# Reading a Binder's Interface on a DinB Family Protein

The surface this binder covers is mostly helical. It is rich in arginine and histidine, with some greasy side chains between them, two glutamates along one helix, and a neighbouring patch of strand and loop. The target is a DinB family protein from Chloroflexota, and the binder is a small protein of 70 residues.

Target sequence: MDITQTEIEEVLHMLAETPERITAVAQTLSPTQLQIKPDAEAWSVNEILAHLRACVDVWGKDIDAMLTQDSPTLRYLSPRTYMRKTNYATLEFAPSFQIFCTQRKALLKKLHSLTLAEWARDAEIKGRRNTIFSHIRRMALHESGHCDQIESL

Starting binder: MTRADEIERELIKAVRGASLLSPEERVRLQRVSLAADFLDPLPKEALDDLKRQLKEIRARQRARRAARRR

This is the structural model for those sequences.
């Protein structure tokens, strides 16, 4: 499979948009509004942020392993299962979001430094081959969907 | 190329063209995009249904893009 520079640039651009899109919504809401669930079964903006942070933790560890090991076999860890073990959903939005933005800057700096060969580094997860690129593509798509969700509240 | 890779490549294109979609179509795209986190555990029928929904979204985007060029 050939990964193109254009595809890399597109997913990095999407990842850079996530903090901007969340900022735009958060600027129009009070701290109380950021904690309100739209209904009993739906996440608040703060809970969506907690989920995004959990995803970055889980998938970030996979990416680090793919950079440092040759074709490792990695344990699957559900971001929702991981999230329940964190305190992220109980944090105040502003400091939680500041951590997210700081981590995003660091992630983008790392990803911009990768060679094409590094983007193709892989791991087996749950019996399936994944690459750093496919992980980042999935992260970008997932975050774009949650930004749509936040923007529709 | 895996089935998930095919869906994800088309999802990128659909997200890039989201401005061409109605609000209802954007909700459909949002649901498909969020389901991508879970493609690995989904049965074949569910993956085929996601692919079908995405194909419909992409067709609408292409038609509307063509109409803007006129």
């Amino acid at each position: 499979m050939d990964i193109t520079q254009t595809e890399i640039e597109e997913v990095l651009h999407m990842l850079a948009e996530t903090p901007e899109r969340i900022t735009a919504v958060a600027q129009t809401l009070s701290p109380t509004q950021l904690q309100i669930k739209p209904d009993a079964e739906a996440w608040s903006v703060n809970e969506i942020l907690a989920h995004l942070r959990a995803c970055v933790d889980v998938w970030g560890k996979d990416i680090d392993a793919m950079l440092t090991q040759d074709s490792p076999t990695l344990r699957y860890l559900s971001p929702r299962t991981y999230m329940r073990k964190t305190n992220y959903a109980t944090l105040e939005f502003a400091p939680s979001f500041q951590i997210f933005c700081t981590q995003r800057k660091a992630l983008l700096k790392k990803l911009h430094s990768l060679t094409l060969a590094e983007w193709a580094r892989d791991a087996e997860i749950k019996g399936r081959r994944n690459t750093i690129f496919s992980h980042i593509r999935r992260m970008a798509l997932h975050e774009s969907g949650h930004c749509d969700q936040i923007e529709s509240l | 190329m895996t089935r998930a890779d095919e869906i994800e490549r088309e999802l990128i294109k659909a997200v890039r063209g989201a401005s061409l979609l109605s609000p209802e179509e954007r909700v459909r795209l949002q649901r498909v995009s969020l389901a991508a986190d879970f493609l690995d555990p989904l049965p074949k029928e569910a993956l085929d249904d996601l692919k079908r929904q995405l194909k419909e979204i992409r067709a609408r985007q292409r038609a509307r893009r063509a109409a803007r060029r006129r």

Everything here is computed, not measured: models generated each interface, and scoring those models gave the predicted effects on binding. Each mutant is compared with the parent, the best design so far, and replaces it only if it is predicted to do better.

## The charged face of helix 1

Arg9, on the binder's first helix, forms a salt bridge with target Glu7 but also sits near target Arg137, a like charge. What happens with Arg9 to Glu?

The mutant is expected to bind far more weakly, so the parent stays. Its modelled pose is too uncertain to read new contacts. A likely reason is that glutamate swaps an attraction to Glu7 for a repulsion.

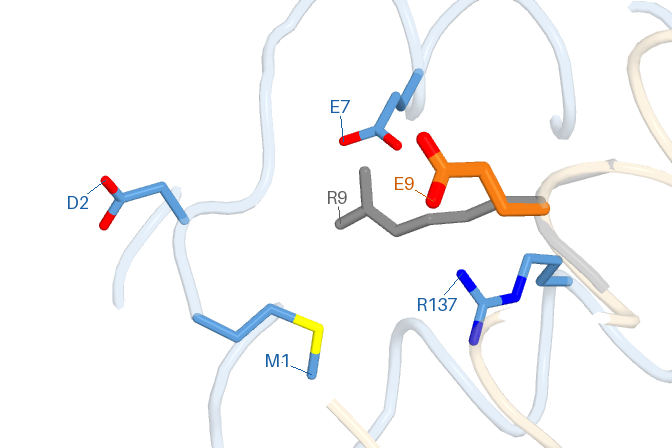
Arg9 to Glu near target Glu7 and Arg137, with the old side chain in gray, the new one in orange and the target's residues in blue. Dashes in these pictures mark polar contacts in a single prediction; some don't hold up in repeat predictions, and the text doesn't count them.

One turn earlier, binder Asp5 pairs with target Arg137 in a salt bridge. Can Asp5 to Gln, which stays polar but gives up the charge, do the same job?

In silico, it underperforms the parent by a wide margin and is not kept. No new contacts can be read with confidence, but the loss fits a neutral side chain being a poorer partner for arginine.

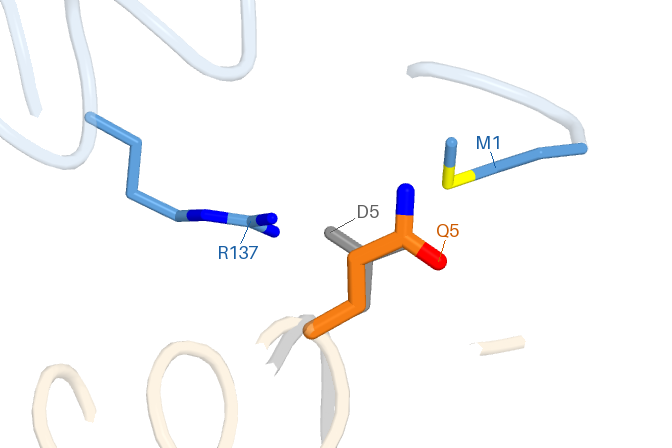
Asp5 to Gln beside target Met1 and Arg137.

## Helix 1 and the loop together

Now three edits arrive at once: Ile12 to Asn, Asp37 to Lys and Asp40 to Thr. In the parent, Ile12 lies against target Glu10, Met14, Arg137 and Leu141. In the loop after helix 2, Asp37 hydrogen-bonds to His142, and Asp40 forms salt bridges with Arg128 and Arg138. How does the set fare?

The modelled interaction gets much weaker, and the parent remains. The model gives no dependable new contacts. Together the edits remove a greasy contact and two negative charges facing a basic surface, but nothing here separates their effects.

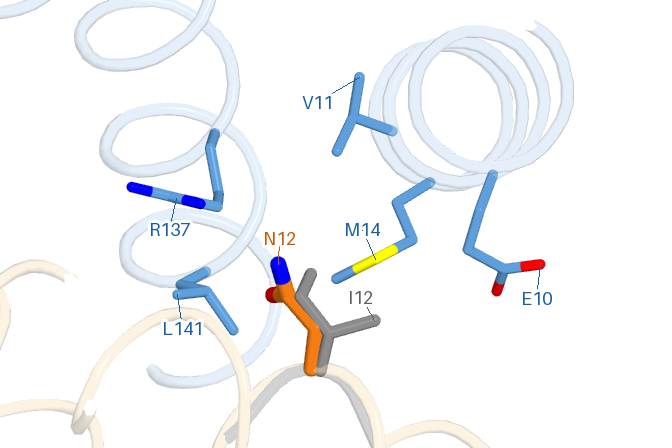
Ile12 to Asn among target Glu10, Val11, Met14, Arg137 and Leu141.

What about gentler changes? Asp5 to Glu and Asp37 to Glu keep their charge and add length, while Arg16 to Asn removes the partner of target Glu10. Asp5 still starts out paired with Arg137, and Asp37 bonded to His142.

This mutant, too, is predicted to bind far more weakly and is dropped. Its contacts are unclear. Losing the charge at Arg16 may contribute, but the longer acids could matter as well.

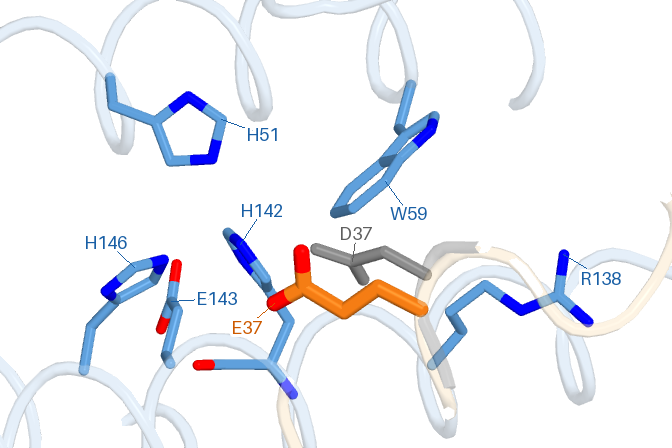
Asp37 to Glu near target His51, Trp59, Arg138, His142, Glu143 and His146.

The next mutant combines Glu8 to Arg, Leu34 to Thr and Phe38 to Asn. Glu8 pairs with target Arg137 and Arg138 and also touches Leu141; Leu34, on helix 2, rests against Gly145 and His146; Phe38, in the loop, only grazes Arg80. Does the surface accept all three?

The edits are expected to hurt badly, and the parent holds. With no trustworthy pose, the blame can't be divided, though an arginine facing two arginines is an obvious suspect.

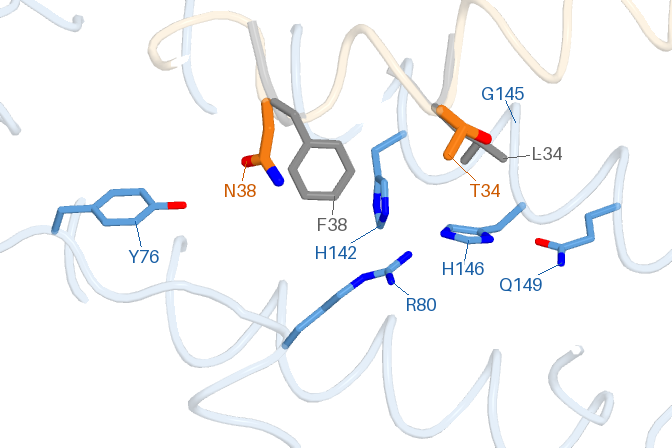
Leu34 to Thr and Phe38 to Asn near target Tyr76, Arg80, His142, Gly145, His146 and Gln149.

Phe38 can also be tested alone. If Phe38 to Leu keeps a greasy side chain but loses the ring, does that slight contact with target Arg80 matter?

The mutant underperforms in silico, though less severely, and is set aside. The new contacts can't be read. Leucine lacks the flat aromatic face that can suit an arginine, but so small a contact doesn't fully explain the drop.

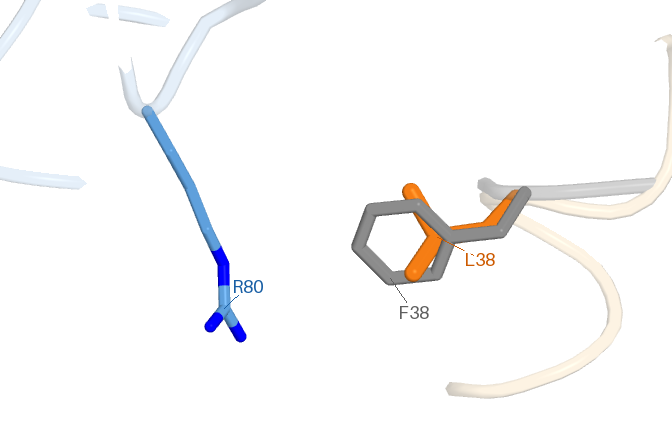
Phe38 to Leu beside target Arg80.

Back on helix 1, Ile12 still lies among target Glu10, Met14, Arg137 and Leu141. Could Ile12 to Arg exploit the nearby glutamate?

It is predicted to bind much more weakly, leaving the parent in place. The pose is unreliable, but a positive charge placed among greasy side chains and close to Arg137 is a plausible cause.

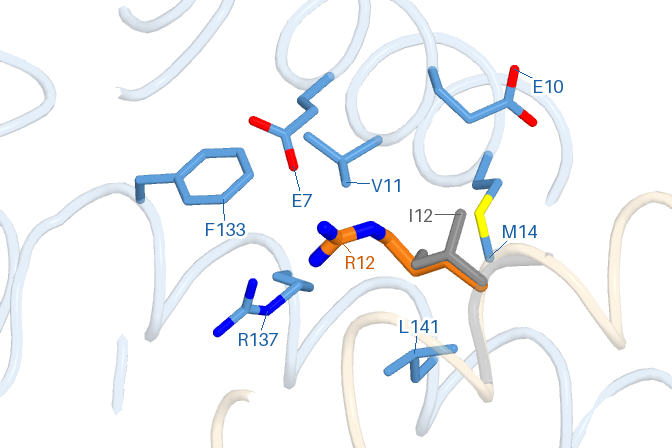
Ile12 to Arg among target Glu7, Glu10, Val11, Met14, Phe133, Arg137 and Leu141.

## The loop's far end and the start of helix 1

Pro41, near the end of the binder's loop, makes only slight contact with target Lys126 and Arg128. What does Pro41 to Ile do?

It outperforms the parent in silico and becomes the new parent. Ile41 now rests against target Tyr76, a greasy side chain meeting an aromatic one, which likely helps. Nearby, Ala36 touches His142, and the backbones of Leu39 and Leu42 hydrogen-bond to Arg128.

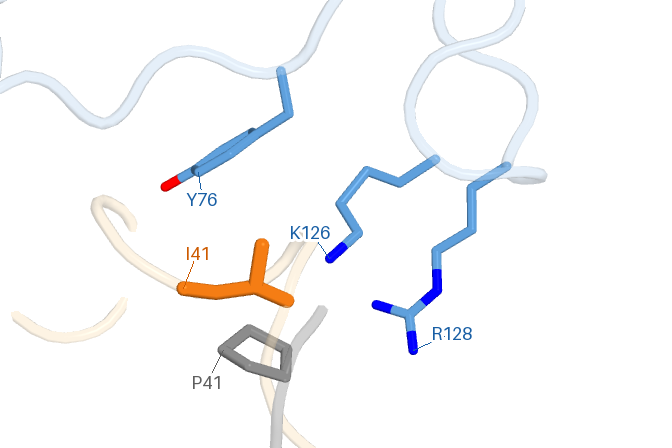
Pro41 to Ile near target Tyr76, Lys126 and Arg128.

At the start of helix 1, Ala4 lightly brushes target Arg138. Is so small a side chain worth keeping, or will Ala4 to Gly do?

The modelled interaction gets weaker, so Ala4 stays. Gly4 has no steady contact with the target, as might be expected once the side chain is gone.

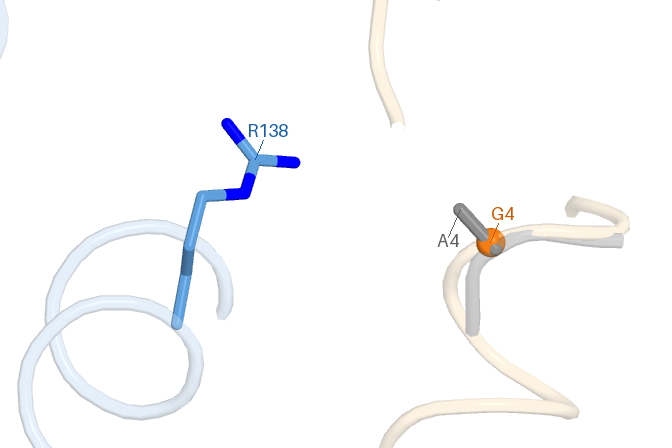
Ala4 to Gly beside target Arg138.

## The pocket around position 37

In the current parent, binder Asp37 hydrogen-bonds to target His51, forms a salt bridge with Arg80 and touches His142. What if Asp37 to Trp gives up that charge for a large aromatic ring?

The mutant is predicted to bind far more tightly and becomes the parent. Trp37 lies against Trp59, His135, Arg138 and His142, a setting where a broad aromatic side chain plausibly fits. There is a cost: the salt bridge between binder Arg16 and target Glu10 disappears.

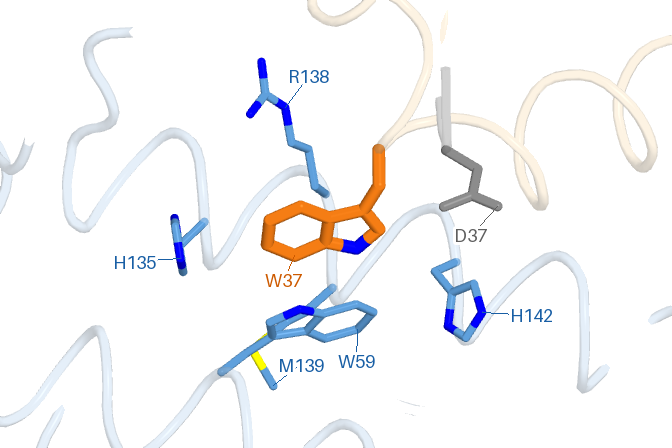
Asp37 to Trp near target Trp59, His135, Arg138, Met139 and His142.

## The greasy seam between the helices

Ile12 still touches target Glu10, Met14, Arg137 and Leu141. Would Ile12 to Phe, larger but still greasy, fill the space better?

The edit is expected to hurt, and isoleucine stays. Phe12 keeps every old contact and adds Val11, and Arg16 regains Glu10, but Glu8 loses its contacts with Arg137 and Leu141. The larger ring may disturb its neighbours; the contacts alone don't settle it.

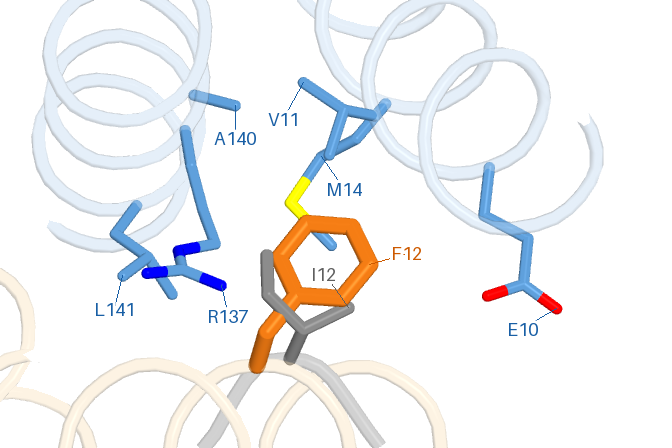
Ile12 to Phe among target Glu10, Val11, Met14, Arg137, Ala140 and Leu141.

On helix 2, Ala36 now sits against target Arg138 and Leu141. Does Ala36 to Asp gain from the arginine?

It falls far behind the parent in silico and is rejected. No dependable contacts emerge, though a charge placed against Leu141 may cost more than Arg138 repays.

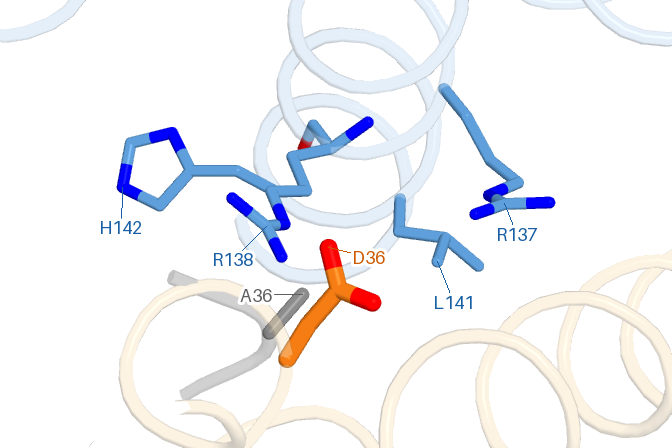
Ala36 to Asp near target Arg137, Arg138, Leu141 and His142.

Leu34 lies against target Gly145 and His146. Can Leu34 to Met, greasy but more flexible, replace it?

The mutant is predicted to bind much more weakly, and Leu34 remains. Met34 finds no steady contact, while Ser33 loses Leu141 and Ile41 loses Arg128. Since both side chains are greasy, shape is a likelier explanation than polarity.

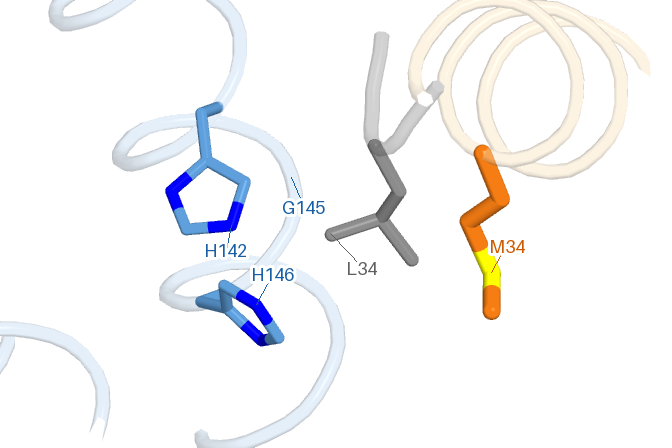
Leu34 to Met near target His142, Gly145 and His146.

Another set follows: Leu11 to Lys, Gln30 to Gly and Trp37 to Tyr. Leu11 touches target Leu141, Gln30 touches Gly145 and Asp148, and Trp37 keeps its contacts with Trp59, His135, Arg138 and His142. Where does this lead?

The modelled interaction weakens greatly, and the parent stands. Its contacts can't be read. Placing a charge against Leu141 could be part of the problem, but the edits aren't separated.

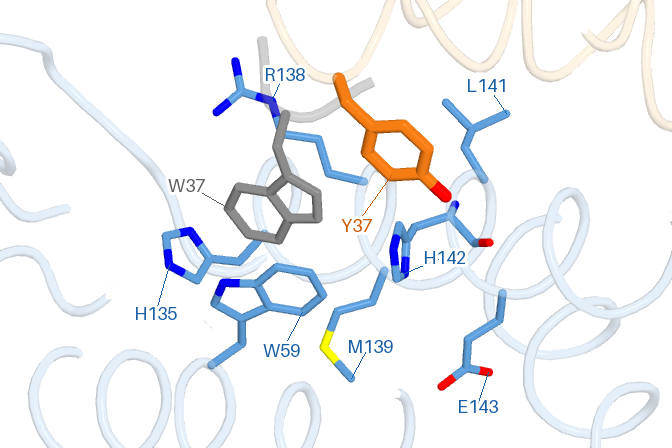
Trp37 to Tyr near target Trp59, His135, Arg138, Met139, Leu141, His142 and Glu143.

Next, Ile12 to Phe returns alongside Leu34 to Ile and Trp37 to Asp, which restores the starting residue at 37. The parent's Ile12 touches Glu10, Met14, Arg137 and Leu141; Leu34 touches Gly145 and His146; Trp37 has its aromatic and basic neighbours. Does the combination work?

It is predicted to bind more tightly than the parent, and replaces it. The whole pose shifts. Phe12 meets Glu7, Val11, Arg137 and Leu141; Ile34 keeps Gly145 and His146; Asp37 again reaches His51 and Arg80, and touches Trp59 and His142. Asp5 leaves Arg137 for Arg128. Perhaps the new pose accommodates the ring at 12, but no single edit can take the credit.

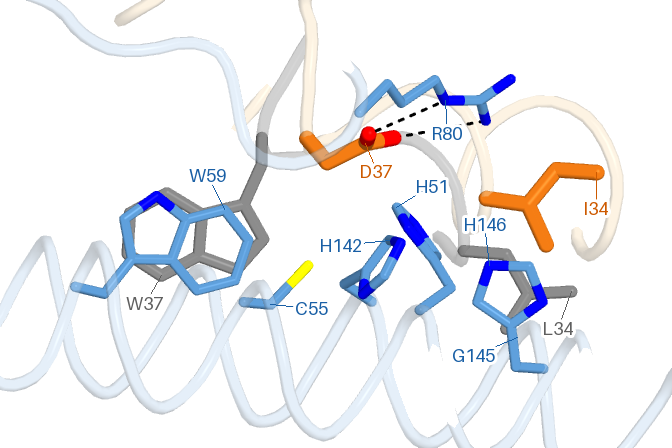
Trp37 to Asp and Leu34 to Ile near target His51, Cys55, Trp59, Arg80, His142, Gly145 and His146.

## Both ends of the interface

In the shifted pose, Ala4 rests against target Arg128. Does Ala4 to Pro preserve that?

The mutant underperforms, so alanine stays. Pro4 still touches Arg128, and Asp40 gains a salt bridge with Arg138, but Asp5 loses its own with Arg128. That lost charge pairing may outweigh the gains.

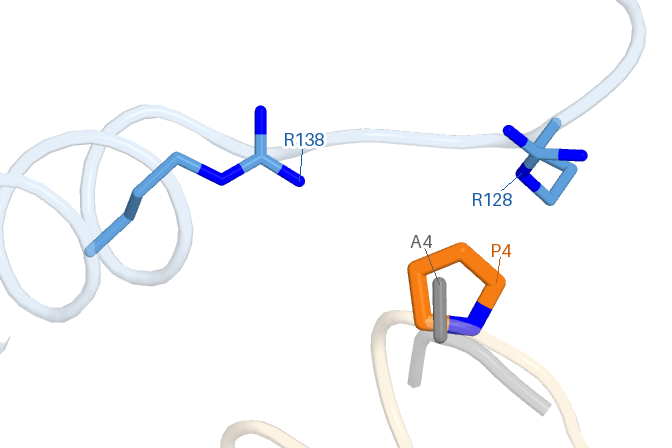
Ala4 to Pro near target Arg128 and Arg138.

Finally, consider Gln30 to Leu, Ser33 to Gln and Asp37 to Leu. Gln30 touches target Gly145, Asp148 and Gln149; Ser33 has only slight contacts; Asp37 bonds to His51 and pairs with Arg80. Can greasier ends and a longer middle serve as well?

They are expected to hurt severely, and the parent survives. The pose is unclear. Leucine at 37 can't pair with Arg80, a likely loss, but the other two edits may share the blame.

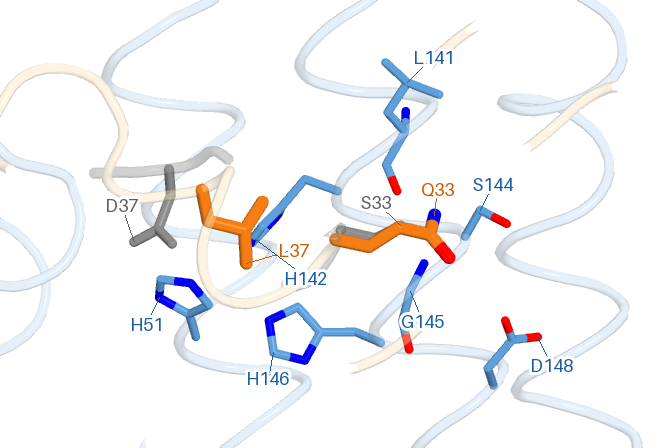
Asp37 to Leu and Ser33 to Gln near target His51, Leu141, His142, Ser144, Gly145, His146 and Asp148.

The overall best is therefore the mutant that brought together Phe12, Ile34 and Asp37, on top of the earlier Ile41. It is predicted to bind far more tightly than the starting design.

Final binder: MTRADEIERELFKAVRGASLLSPEERVRLQRVSIAADFLDILPKEALDDLKRQLKEIRARQRARRAARRR

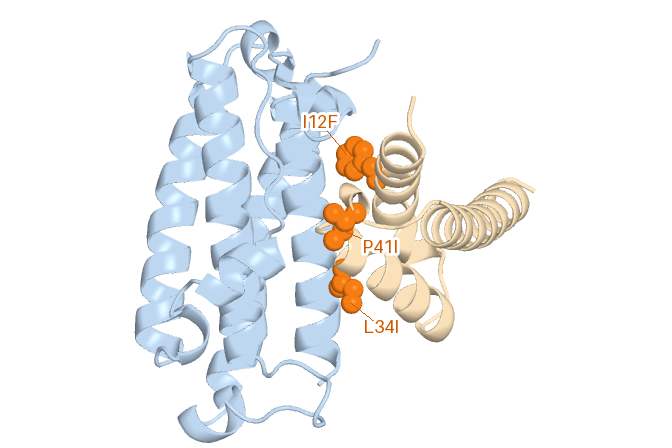
The whole final complex, with the target in pale blue, the binder in pale orange, and the side chains that differ from the start as orange spheres.

## What this target wants from a binder

The predictions favor acids facing the target's arginines. In the final model, Asp5, Glu8 and Asp40 pair with Arg128, and Glu8 also reaches Arg138. Neutral glutamine at 5 is predicted to hurt; the changes at 8 and 40 were tested only in sets. Arg9 is the counterpoint, best left positive near Glu7.

Between the charges, the seam wants greasy side chains. Position 12 disfavors arginine, and its phenylalanine scores well only alongside other edits. Position 34 accepts leucine, or isoleucine within the winning set, but not methionine. Alanine suits position 36 better than aspartate, and position 4 better than glycine or proline. In the loop, Phe38 is favored over leucine, and Ile41 over proline.

Position 37 depends on its surroundings: tryptophan beats aspartate in one pose, while aspartate belongs to the best set in another. Above all, the predictions advise against putting charge into the greasy seam, and against assuming that a similar side chain will fit.